Edits to an antibody Fv against Deinococcus radiodurans leucyl/phenylalanyl-tRNA--protein transferase

This site on the leucyl/phenylalanyl-tRNA--protein transferase (aat) of Deinococcus radiodurans mixes nonpolar side chains with acidic and basic ones, many of them on loops. A binder has to cover the nonpolar surface while offering partners to the polar groups it takes away from water. The binder here is an antibody Fv, with residues numbered sequentially along each chain. All structures and effects on binding come from computational prediction, and none from laboratory measurement.

Target sequence: MLAHMPAARTFLQHPDPLTREIAEGYAGGSFLMDNGDGLRWYGVPGRALVPLTEDAGLHVARRMRRELKHFRPSVDLAFDEVIAGCRGHLPGSPERDGEWISDELVEIYQHLHTTGLAHSFEVWQGDELAGGVLGLALGGAFIAESKFHRLTNGSKAALIHLAEHLDRQGFALLDAQIQNPHLATLGVYEVTDKEYRRLLRRALALDVEL

Starting design: VH: QVQLQESGPGLVKPSQTLSLTCSFSGFSLSTEGVGVGWIRQPSGKGLEWLAYIYWDDDKSYNPSLKSRLTISKDTSKNQVSLKITSVTAADTAVYFCARDLEYDFRGWYKFDYWGQGTLVTVSS VL: DIQMTQSTSSLSASVGDRVTITCRASQGISNYLSWYQQKPGKAVKLLIYAASTLQSGVPSRFSGSGSGTDYTLTISSLQQEDFATYFCQQYYSYPWTFGQGTKLEIK

Predicted complex (target, then binder):
């Protein structure tokens, strides 16, 4: 105990009040957004979860499996660029209407990155940042906050590589929050809020690292 | 400018296959995050989504209709097609295609551009 | 599934009137709501997304408000071209569902 604390407990008991507050909100099953009226906590009745493996239901077409080999994954190499991409502010990224990542939320993510809660997952083609995922790692749960691409299939490749990376690291949960028709084609499924909270509690007890 | 246009047969006999085409301009279905969906509106009723197809050829179908629906795309022609097999009077509706943009997990999803709709009547 | 209910199927108003159209969700949808305008023979137009955000190119007389389960579309000064049917749609939980529409009749 004195030499190591499980990753979720580290943030839930963190000396930094902001890190502790954000970790508590996510551990309770909420997520943070700014819909133009300031930062607010949100929840959904059906929480979208990404299967970590094809055996668990992740759909990776044979063509996409071949294309994945051209995308090199990394962790925390381009955090600020991943945030900018998720806001549509990188060259080659699509312009985004209805930006929910406000300037204030950017500052929060940057702060959480310094305390180890927020992370970026990148995919590269050669020297090009092709896409990425911005998220929070809380115990064995990864809450995928946002994603982007600069090159075709970059965000899809980032999500699939992330799922496989999380599986190798022993994570239990990849949380996409809100279902949509394209995520459904990848095998993303919904659980009730009650079931999500049960799964989250078990994931938070895991002692794994991104 | 983004535009979508539906075309269809107008009249189809029961038990036949209904084929619809969405032709669009001002965007490409090869761009990641871009999808085109089909929505219908029976007379005097609300809108009902049918199917989506995305840039990566991934497809989603309304579960209640899935066995009868086939969606496909021809990216070089900027077209998306929908087939509905074994039609009945319940399939009489105005059929719309619309663009769906999916960039993010929690982005504000919206059908930002729609076609004008094409009426299909199923009648013997 | 989340049901979207527009309790008024038809509404009559005069040019210049302030008009409100309501939409109720069967459970909270956290502002994950869009409004569409439908005119016969014309492309459906997106007016409002995120409950209150005006789509680019939409006249400022349109506005959206609400939270939780109750949402409204407001036209501050009705114009002749606003004769149409208006639909809400939720995208909070799959499957995405639409209200049955409110037909706005002028005069």
């Amino acid at each position: 105990m004195l030499a190591h604390m499980p990753a979720a407990r580290t943030f839930l008991q963190h000396p930094d009040p902001l890190t502790r507050e954000i970790a508590e909100g996510y551990a309770g099953g909420s997520f943070l957004m700014d819909n133009g009226d300031g930062l607010r906590w949100y929840g959904v009745p059906g929480r979208a979860l990404v299967p970590l493996t094809e055996d668990a239901g992740l759909h990776v077409a044979r063509r996409m499996r071949r294309e994945l080999k051209h995308f090199r994954p990394s962790v925390d190499l381009a955090f600020d660029e991943v945030i900018a991409g998720c806001r549509g502010h990188l060259p080659g990224s699509p312009e985004r209407d209805g930006e929910w990542i406000s300037d204030e939320l950017v500052e929060i993510y940057q702060h959480l990155h310094t305390t180890g809660l927020a992370h970026s997952f990148e995919v590269w083609q050669g020297d090009e940042l092709a896409g990425g995922v911005l998220g929070l790692a809380l115990g064995g749960a990864f809450i995928a906050e946002s994603k982007f691409h600069r090159l075709t299939n970059g965000s899809k490749a980032a999500l699939i590589h992330l799922a496989e990376h999380l599986d190798r690291q022993g994570f239990a949960l990849l949380d996409a929050q809100i279902q949509n028709p394209h995520l459904a084609t990848l095998g993303v499924y919904e659980v009730t809020d009650k079931e999500y909270r049960r799964l989250l509690r078990r994931a938070l007890a895991l002692d794994v690292e991104l | 400018q983004v535009q979508l246009q539906e075309s269809g047969p107008g009249l189809v006999k029961p038990s036949q296959t209904l084929s619809l085409t969405c032709s669009f301009s001002g965007f490409s279905l090869s761009t990641e995050g871009v999808g085109v969906g089909w929505i219908r509106q029976p007379s005097g009723k609300g809108l009902e989504w049918l199917a989506y197809i995305y840039w990566d050829d991934d497809k989603s179908y309304n579960p209640s209709l899935k066995s009868r629906l086939t969606i496909s795309k021809d990216t070089s022609k900027n077209q998306v097609s929908l087939k509905i097999t074994s039609v009945t009077a319940a399939d009489t509706a105005v059929y719309f295609c619309a663009r769906d943009l999916e960039y993010d997990f929690r982005g504000w999803y919206k059908f930002d551009y729609w076609g004008q709709g094409t009426l299909v009547t199923v009648s013997s | 599934d989340i049901q979207m209910t527009q309790s008024t199927s038809s509404l009559s108003a005069s040019v210049g009137d302030r008009v409100t159209i309501t939409c109720r969700a069967s459970q909270g949808i956290s502002n994950y709501l869009s409004w569409y305008q439908q005119k016969p023979g014309k492309a459906v137009k997106l007016l409002i997304y995120a409950a209150s955000t005006l789509q680019s190119g939409v006249p400022s007389r349109f506005s959206g408000s609400g939270s939780g389960t109750d949402y409204t579309l407001t036209i501050s000064s009705l114009q002749q071209e606003d004769f149409a049917t208006y639909f809400c749609q939720q995208y909070y939980s799959y499957p995405w569902t639409f209200g049955q529409g409110t037909k706005l009749e002028i005069k």

In the starting model, CDR-H3 reaches the target's strands: heavy Phe105 lies against target Ala144, Leu159, Ala176 and Leu183, and heavy Arg106 pairs with target Glu145. CDR-H2 meets the helical target residues Lys156, Pro181 and His182, while the light chain covers target Tyr42 to Pro45.

The light Ser30→Thr + light Ser93→Lys mutant is predicted to engage the target about as strongly as the starting design, which remains the running best. In CDR-L1, threonine rests on target Tyr42 as serine does, and the CDR-L3 lysine only grazes target Glu190. Neither appears to add a substantial interaction.

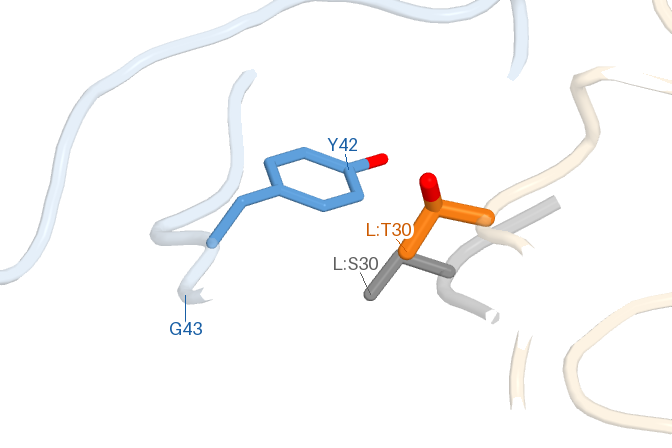
Light Ser30→Thr beside target Tyr42 and Gly43, with the old side chain gray, the new one orange and target residues blue. Here and below, any dashes link polar atoms that lie close in one sampled model; the text counts only contacts that most of the models share.

The predicted outcome of heavy Tyr109→Arg + heavy Lys110→Glu + light Ser93→Lys is a probable loss of binding, and the mutant is set aside. In CDR-H3, the arginine takes over the salt bridge from heavy Lys110 to target Asp97, but the tyrosine's hydrogen bond to target Asn180 disappears. The glutamate finds no stable partner, and light Lys93 touches target Glu190. Moving a salt bridge at the cost of a hydrogen bond may be a poor trade.

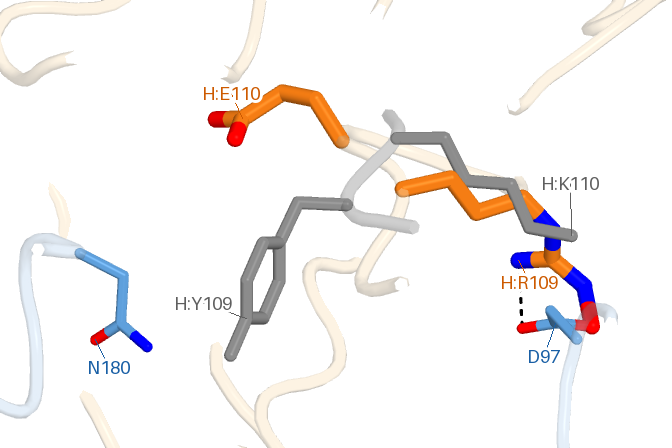
Heavy Tyr109→Arg + heavy Lys110→Glu with target Asp97 and Asn180.

As far as predicted binding goes, heavy Asp58→Glu is highly beneficial, and this mutant becomes the running best. The CDR-H2 aspartate forms a salt bridge with target Lys156 and a hydrogen bond with target Thr185. Glutamate keeps the bridge and still lies against that threonine, but hydrogen-bonds to target His59 instead. Its extra methylene plausibly lets one carboxylate link two separate segments of the target.

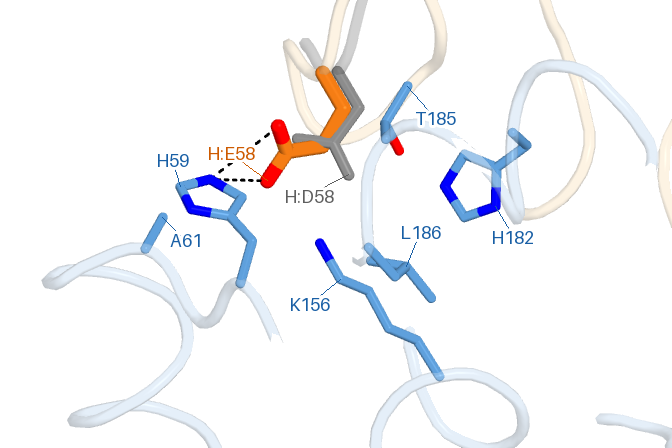
Heavy Asp58→Glu among target His59, Lys156 and Thr185.

Heavy Glu58→Asp + heavy Leu101→Lys + heavy Lys110→Glu is worth a look, because it greatly impairs modelled binding. The bond to target His59 and the bridge to target Asp97 both go, while the new CDR-H3 lysine merely brushes target Glu95. Shortening heavy Glu58 is a likely cause, though the other edits may contribute, and none is kept.

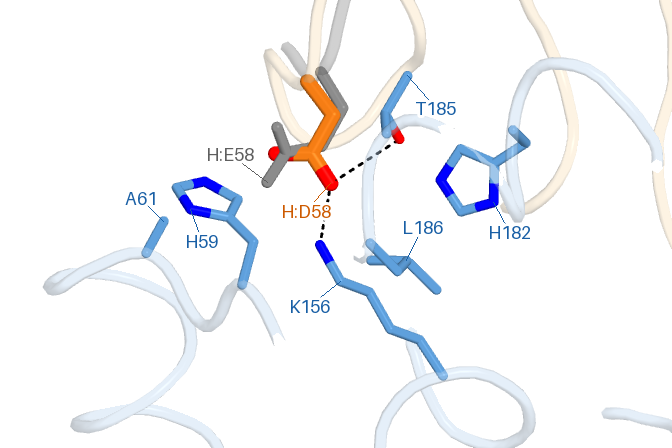
Heavy Glu58→Asp with target His59, Lys156 and Thr185.

The heavy Glu58→Asp + heavy Tyr103→Trp + heavy Lys110→Glu mutant is predicted to engage the target far less strongly than the running best. In CDR-H3, tryptophan covers target Pro94, Arg96 and His149 as tyrosine does, and its backbone hydrogen-bonds to target Lys147. That apparently cannot offset losing the links to target His59 and Asp97, although the larger ring's own effect is not isolated.

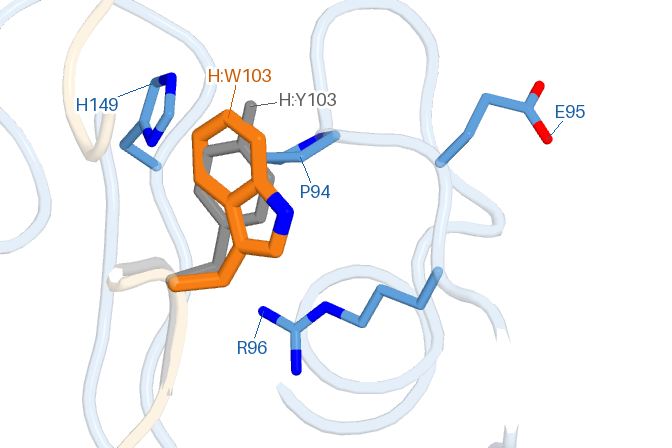
Heavy Tyr103→Trp with target Pro94, Arg96 and His149.

The computed outcome of heavy Tyr54→Gln is a loss of binding, so the tyrosine stays. Its ring, in CDR-H2, lies against target Pro181 and His182. Glutamine hydrogen-bonds to target His182 and Thr185 but leaves the proline, and neighbouring heavy Trp55 loses its contacts with target Asn153 and His182. Aromatic packing seems to be worth more here than the added polar bonds.

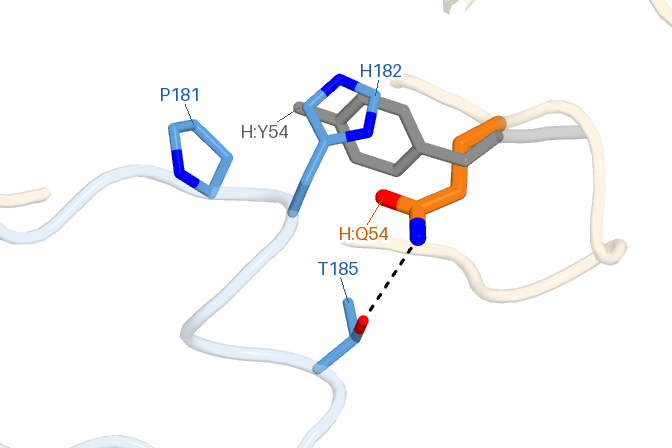
Heavy Tyr54→Gln with target Pro181, His182 and Thr185.

For predicted binding, light Thr53→Lys + light Ser93→Lys + light Tyr94→Trp is slightly beneficial, and all three edits enter the running best. Where serine only skims target Glu190, light Lys93 forms a salt bridge, and it also meets target Pro45. The tryptophan retains the tyrosine's contacts with target Gln179 and Pro181, and light Lys53 in CDR-L2 just reaches target Asn35 and Glu99. Elsewhere, heavy Lys110 loses its bridge to target Asp97. The new charge pair may help, but it is absent from earlier light Lys93 mutants, and no single edit can be credited.

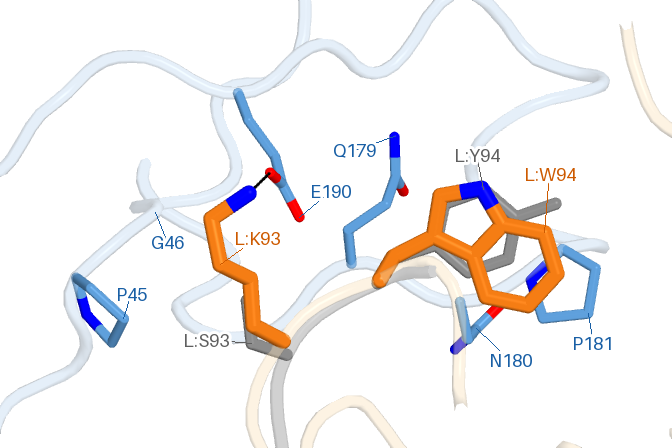
Light Tyr94→Trp + light Ser93→Lys with target Pro45, Gln179, Pro181 and Glu190.

Heavy Asp56→Glu merits a look, because it leaves predicted binding essentially unmoved. Both acids at this CDR-H2 position pair with target Lys156 and hydrogen-bond to target His182. The longer one adds packing against the lysine but reaches no new partner, which may explain the tie. The aspartate stays.

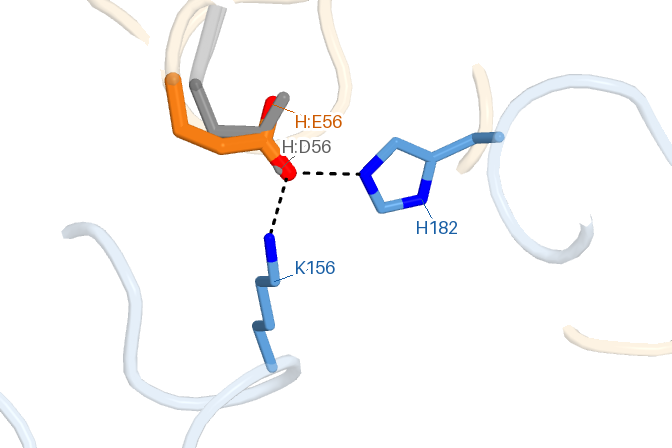
Heavy Asp56→Glu with target Lys156 and His182.

The heavy Glu58→Asp + heavy Lys110→Glu + light Trp94→Tyr mutant is expected to bind far less strongly than the running best. The bond to target His59 is lost, heavy Glu110 sits near the like charge of target Asp97, and the tyrosine gives up target Gln179. Light Lys93 also loses its salt bridge, so several penalties may combine.

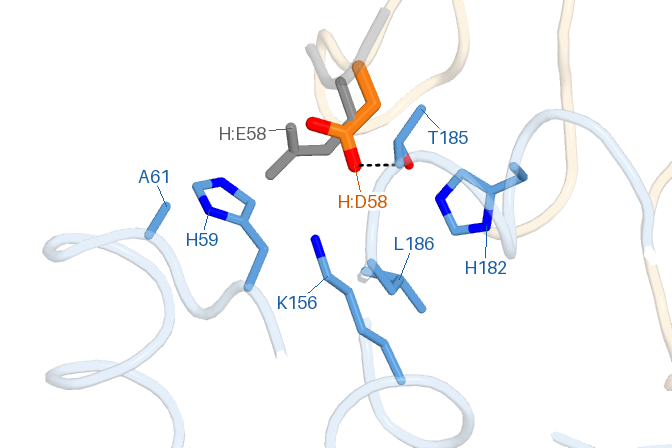
Heavy Glu58→Asp near target His59, Lys156 and Thr185.

The modelled outcome of heavy Glu58→Asp + light Ala50→Lys + light Trp94→Tyr is a large loss of binding, and the running best stands. The CDR-L2 lysine gains a hydrogen bond to target Asn35, and the tyrosine keeps both of the tryptophan's partners. Heavy Lys110 is unchanged this time, which strengthens the inference that the shorter acid, again missing target His59, drives these large losses.

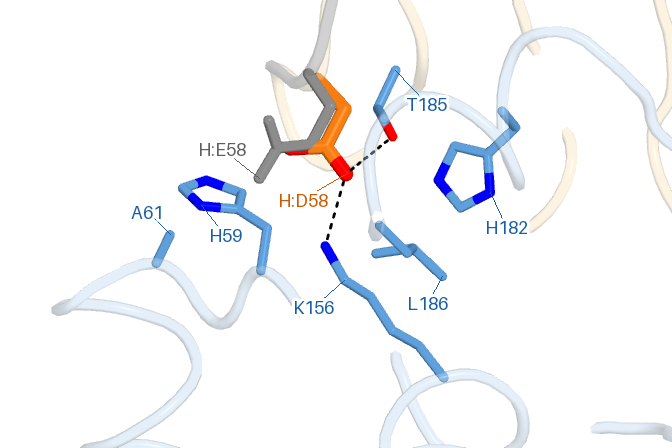
Heavy Glu58→Asp alongside target His59, Lys156 and Thr185.

As far as computed binding goes, heavy Asp56→Glu + light Ala50→Lys + light Trp96→Tyr is neutral, and it is not carried forward. The acid keeps its partners, and the CDR-L3 tyrosine covers target Asn180 and Pro181 as tryptophan does. Unlike alanine, the lysine hydrogen-bonds to target Asn35 and the target Gly98 backbone. Losses elsewhere, including the bond from heavy Asp104 to target Trp100, may cancel that gain.

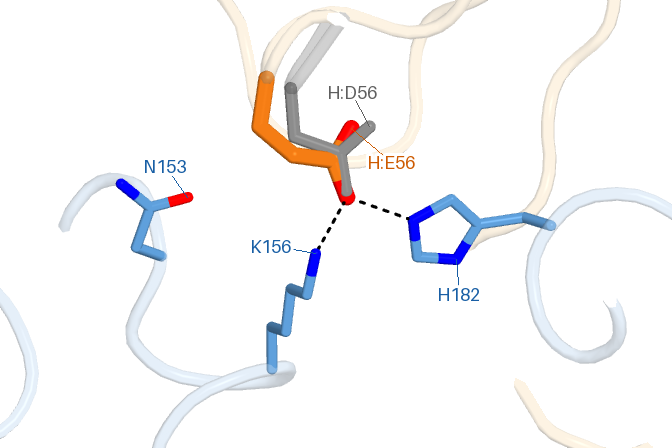
Heavy Asp56→Glu with target Asn153, Lys156 and His182.

Light Tyr49→Ser + light Tyr92→Met is worth a look, because it slightly improves predicted binding, giving a new running best. At the framework position, serine gives up the tyrosine's packing and hydrogen bond with target Gly98. In CDR-L3, methionine still lies against target Val44 and Pro45 but lacks the hydrogen bond to the target Gly43 backbone. These contacts do not explain the gain.

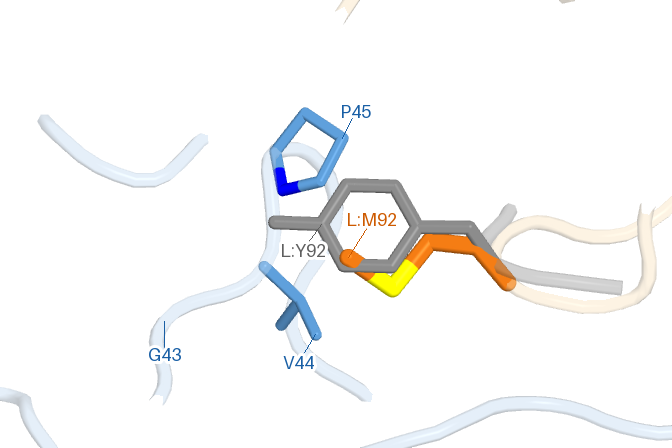
Light Tyr92→Met with target Gly43, Val44 and Pro45.

The heavy Lys110→Glu + light Ala50→Lys + light Met92→Tyr mutant is predicted to engage the target about as strongly as the running best, which is retained. Tyrosine restores the bond to target Gly43, and the new lysine again bonds to target Asn35. Neither side chain at heavy position 110 holds a stable target contact, which suggests why the charge reversal is tolerated here.

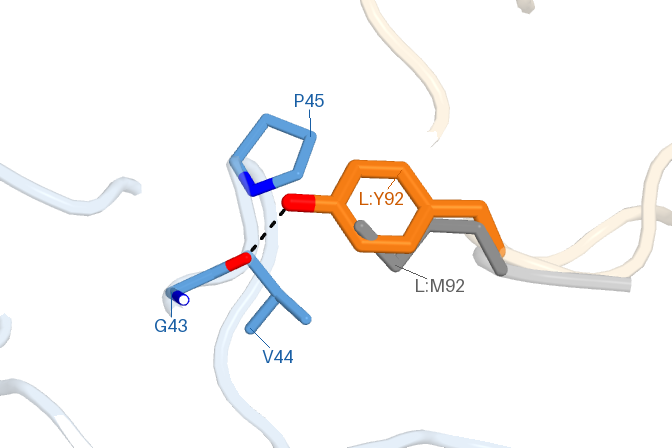
Light Met92→Tyr with target Gly43, Val44 and Pro45.

The predicted outcome of heavy Asp56→Glu, on the updated running best, is no real change in binding, and the edit is dropped. Glutamate again keeps target Lys156 and His182 as partners. Heavy Tyr54 gains a bond to the backbone of that histidine while heavy Trp55 loses contact with the lysine, consistent with an even exchange.

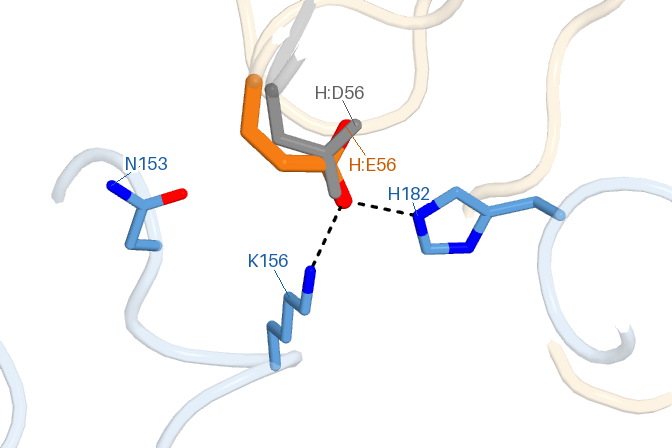
Heavy Asp56→Glu beside target Asn153, Lys156 and His182.

The overall best design carries heavy Asp58→Glu + light Tyr49→Ser + light Thr53→Lys + light Tyr92→Met + light Ser93→Lys + light Tyr94→Trp. It is predicted to bind far better than the starting design, and its interface is modelled with confidence.

Final design: VH: QVQLQESGPGLVKPSQTLSLTCSFSGFSLSTEGVGVGWIRQPSGKGLEWLAYIYWDDEKSYNPSLKSRLTISKDTSKNQVSLKITSVTAADTAVYFCARDLEYDFRGWYKFDYWGQGTLVTVSS VL: DIQMTQSTSSLSASVGDRVTITCRASQGISNYLSWYQQKPGKAVKLLISAASKLQSGVPSRFSGSGSGTDYTLTISSLQQEDFATYFCQQYMKWPWTFGQGTKLEIK

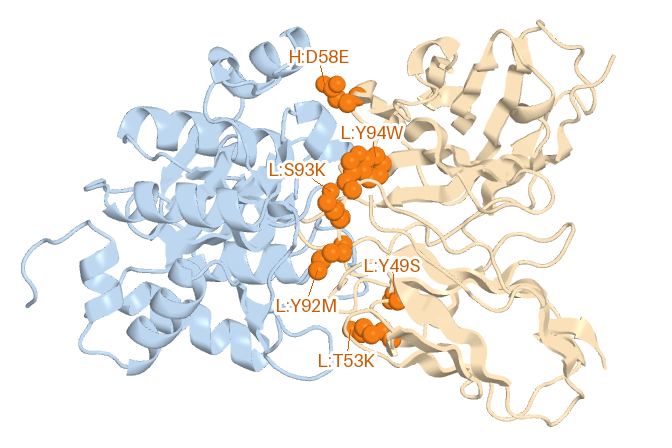
The whole final complex, with the target pale blue, the binder pale orange and side chains that differ from the start as orange spheres.

Against this target, the predictions most clearly favor glutamate at heavy position 58, long enough to reach both target His59 and Lys156. They prefer tyrosine to glutamine at heavy 54 and accept either acid at heavy 56. Heavy Glu32, Asp104, Phe105, Arg106 and Trp108 supply much of the modelled interface through polar bonds and aromatic packing, although no mutant tests them. Weaker evidence, from combined edits, favors lysine at light 93 near target Glu190 and tryptophan at light 94, with either methionine or tyrosine at light 92 to cover target Val44 and Pro45. The predictions argue against shortening heavy Glu58, against giving up the ring at heavy 54, and against assuming that an added hydrogen bond alone makes a better design.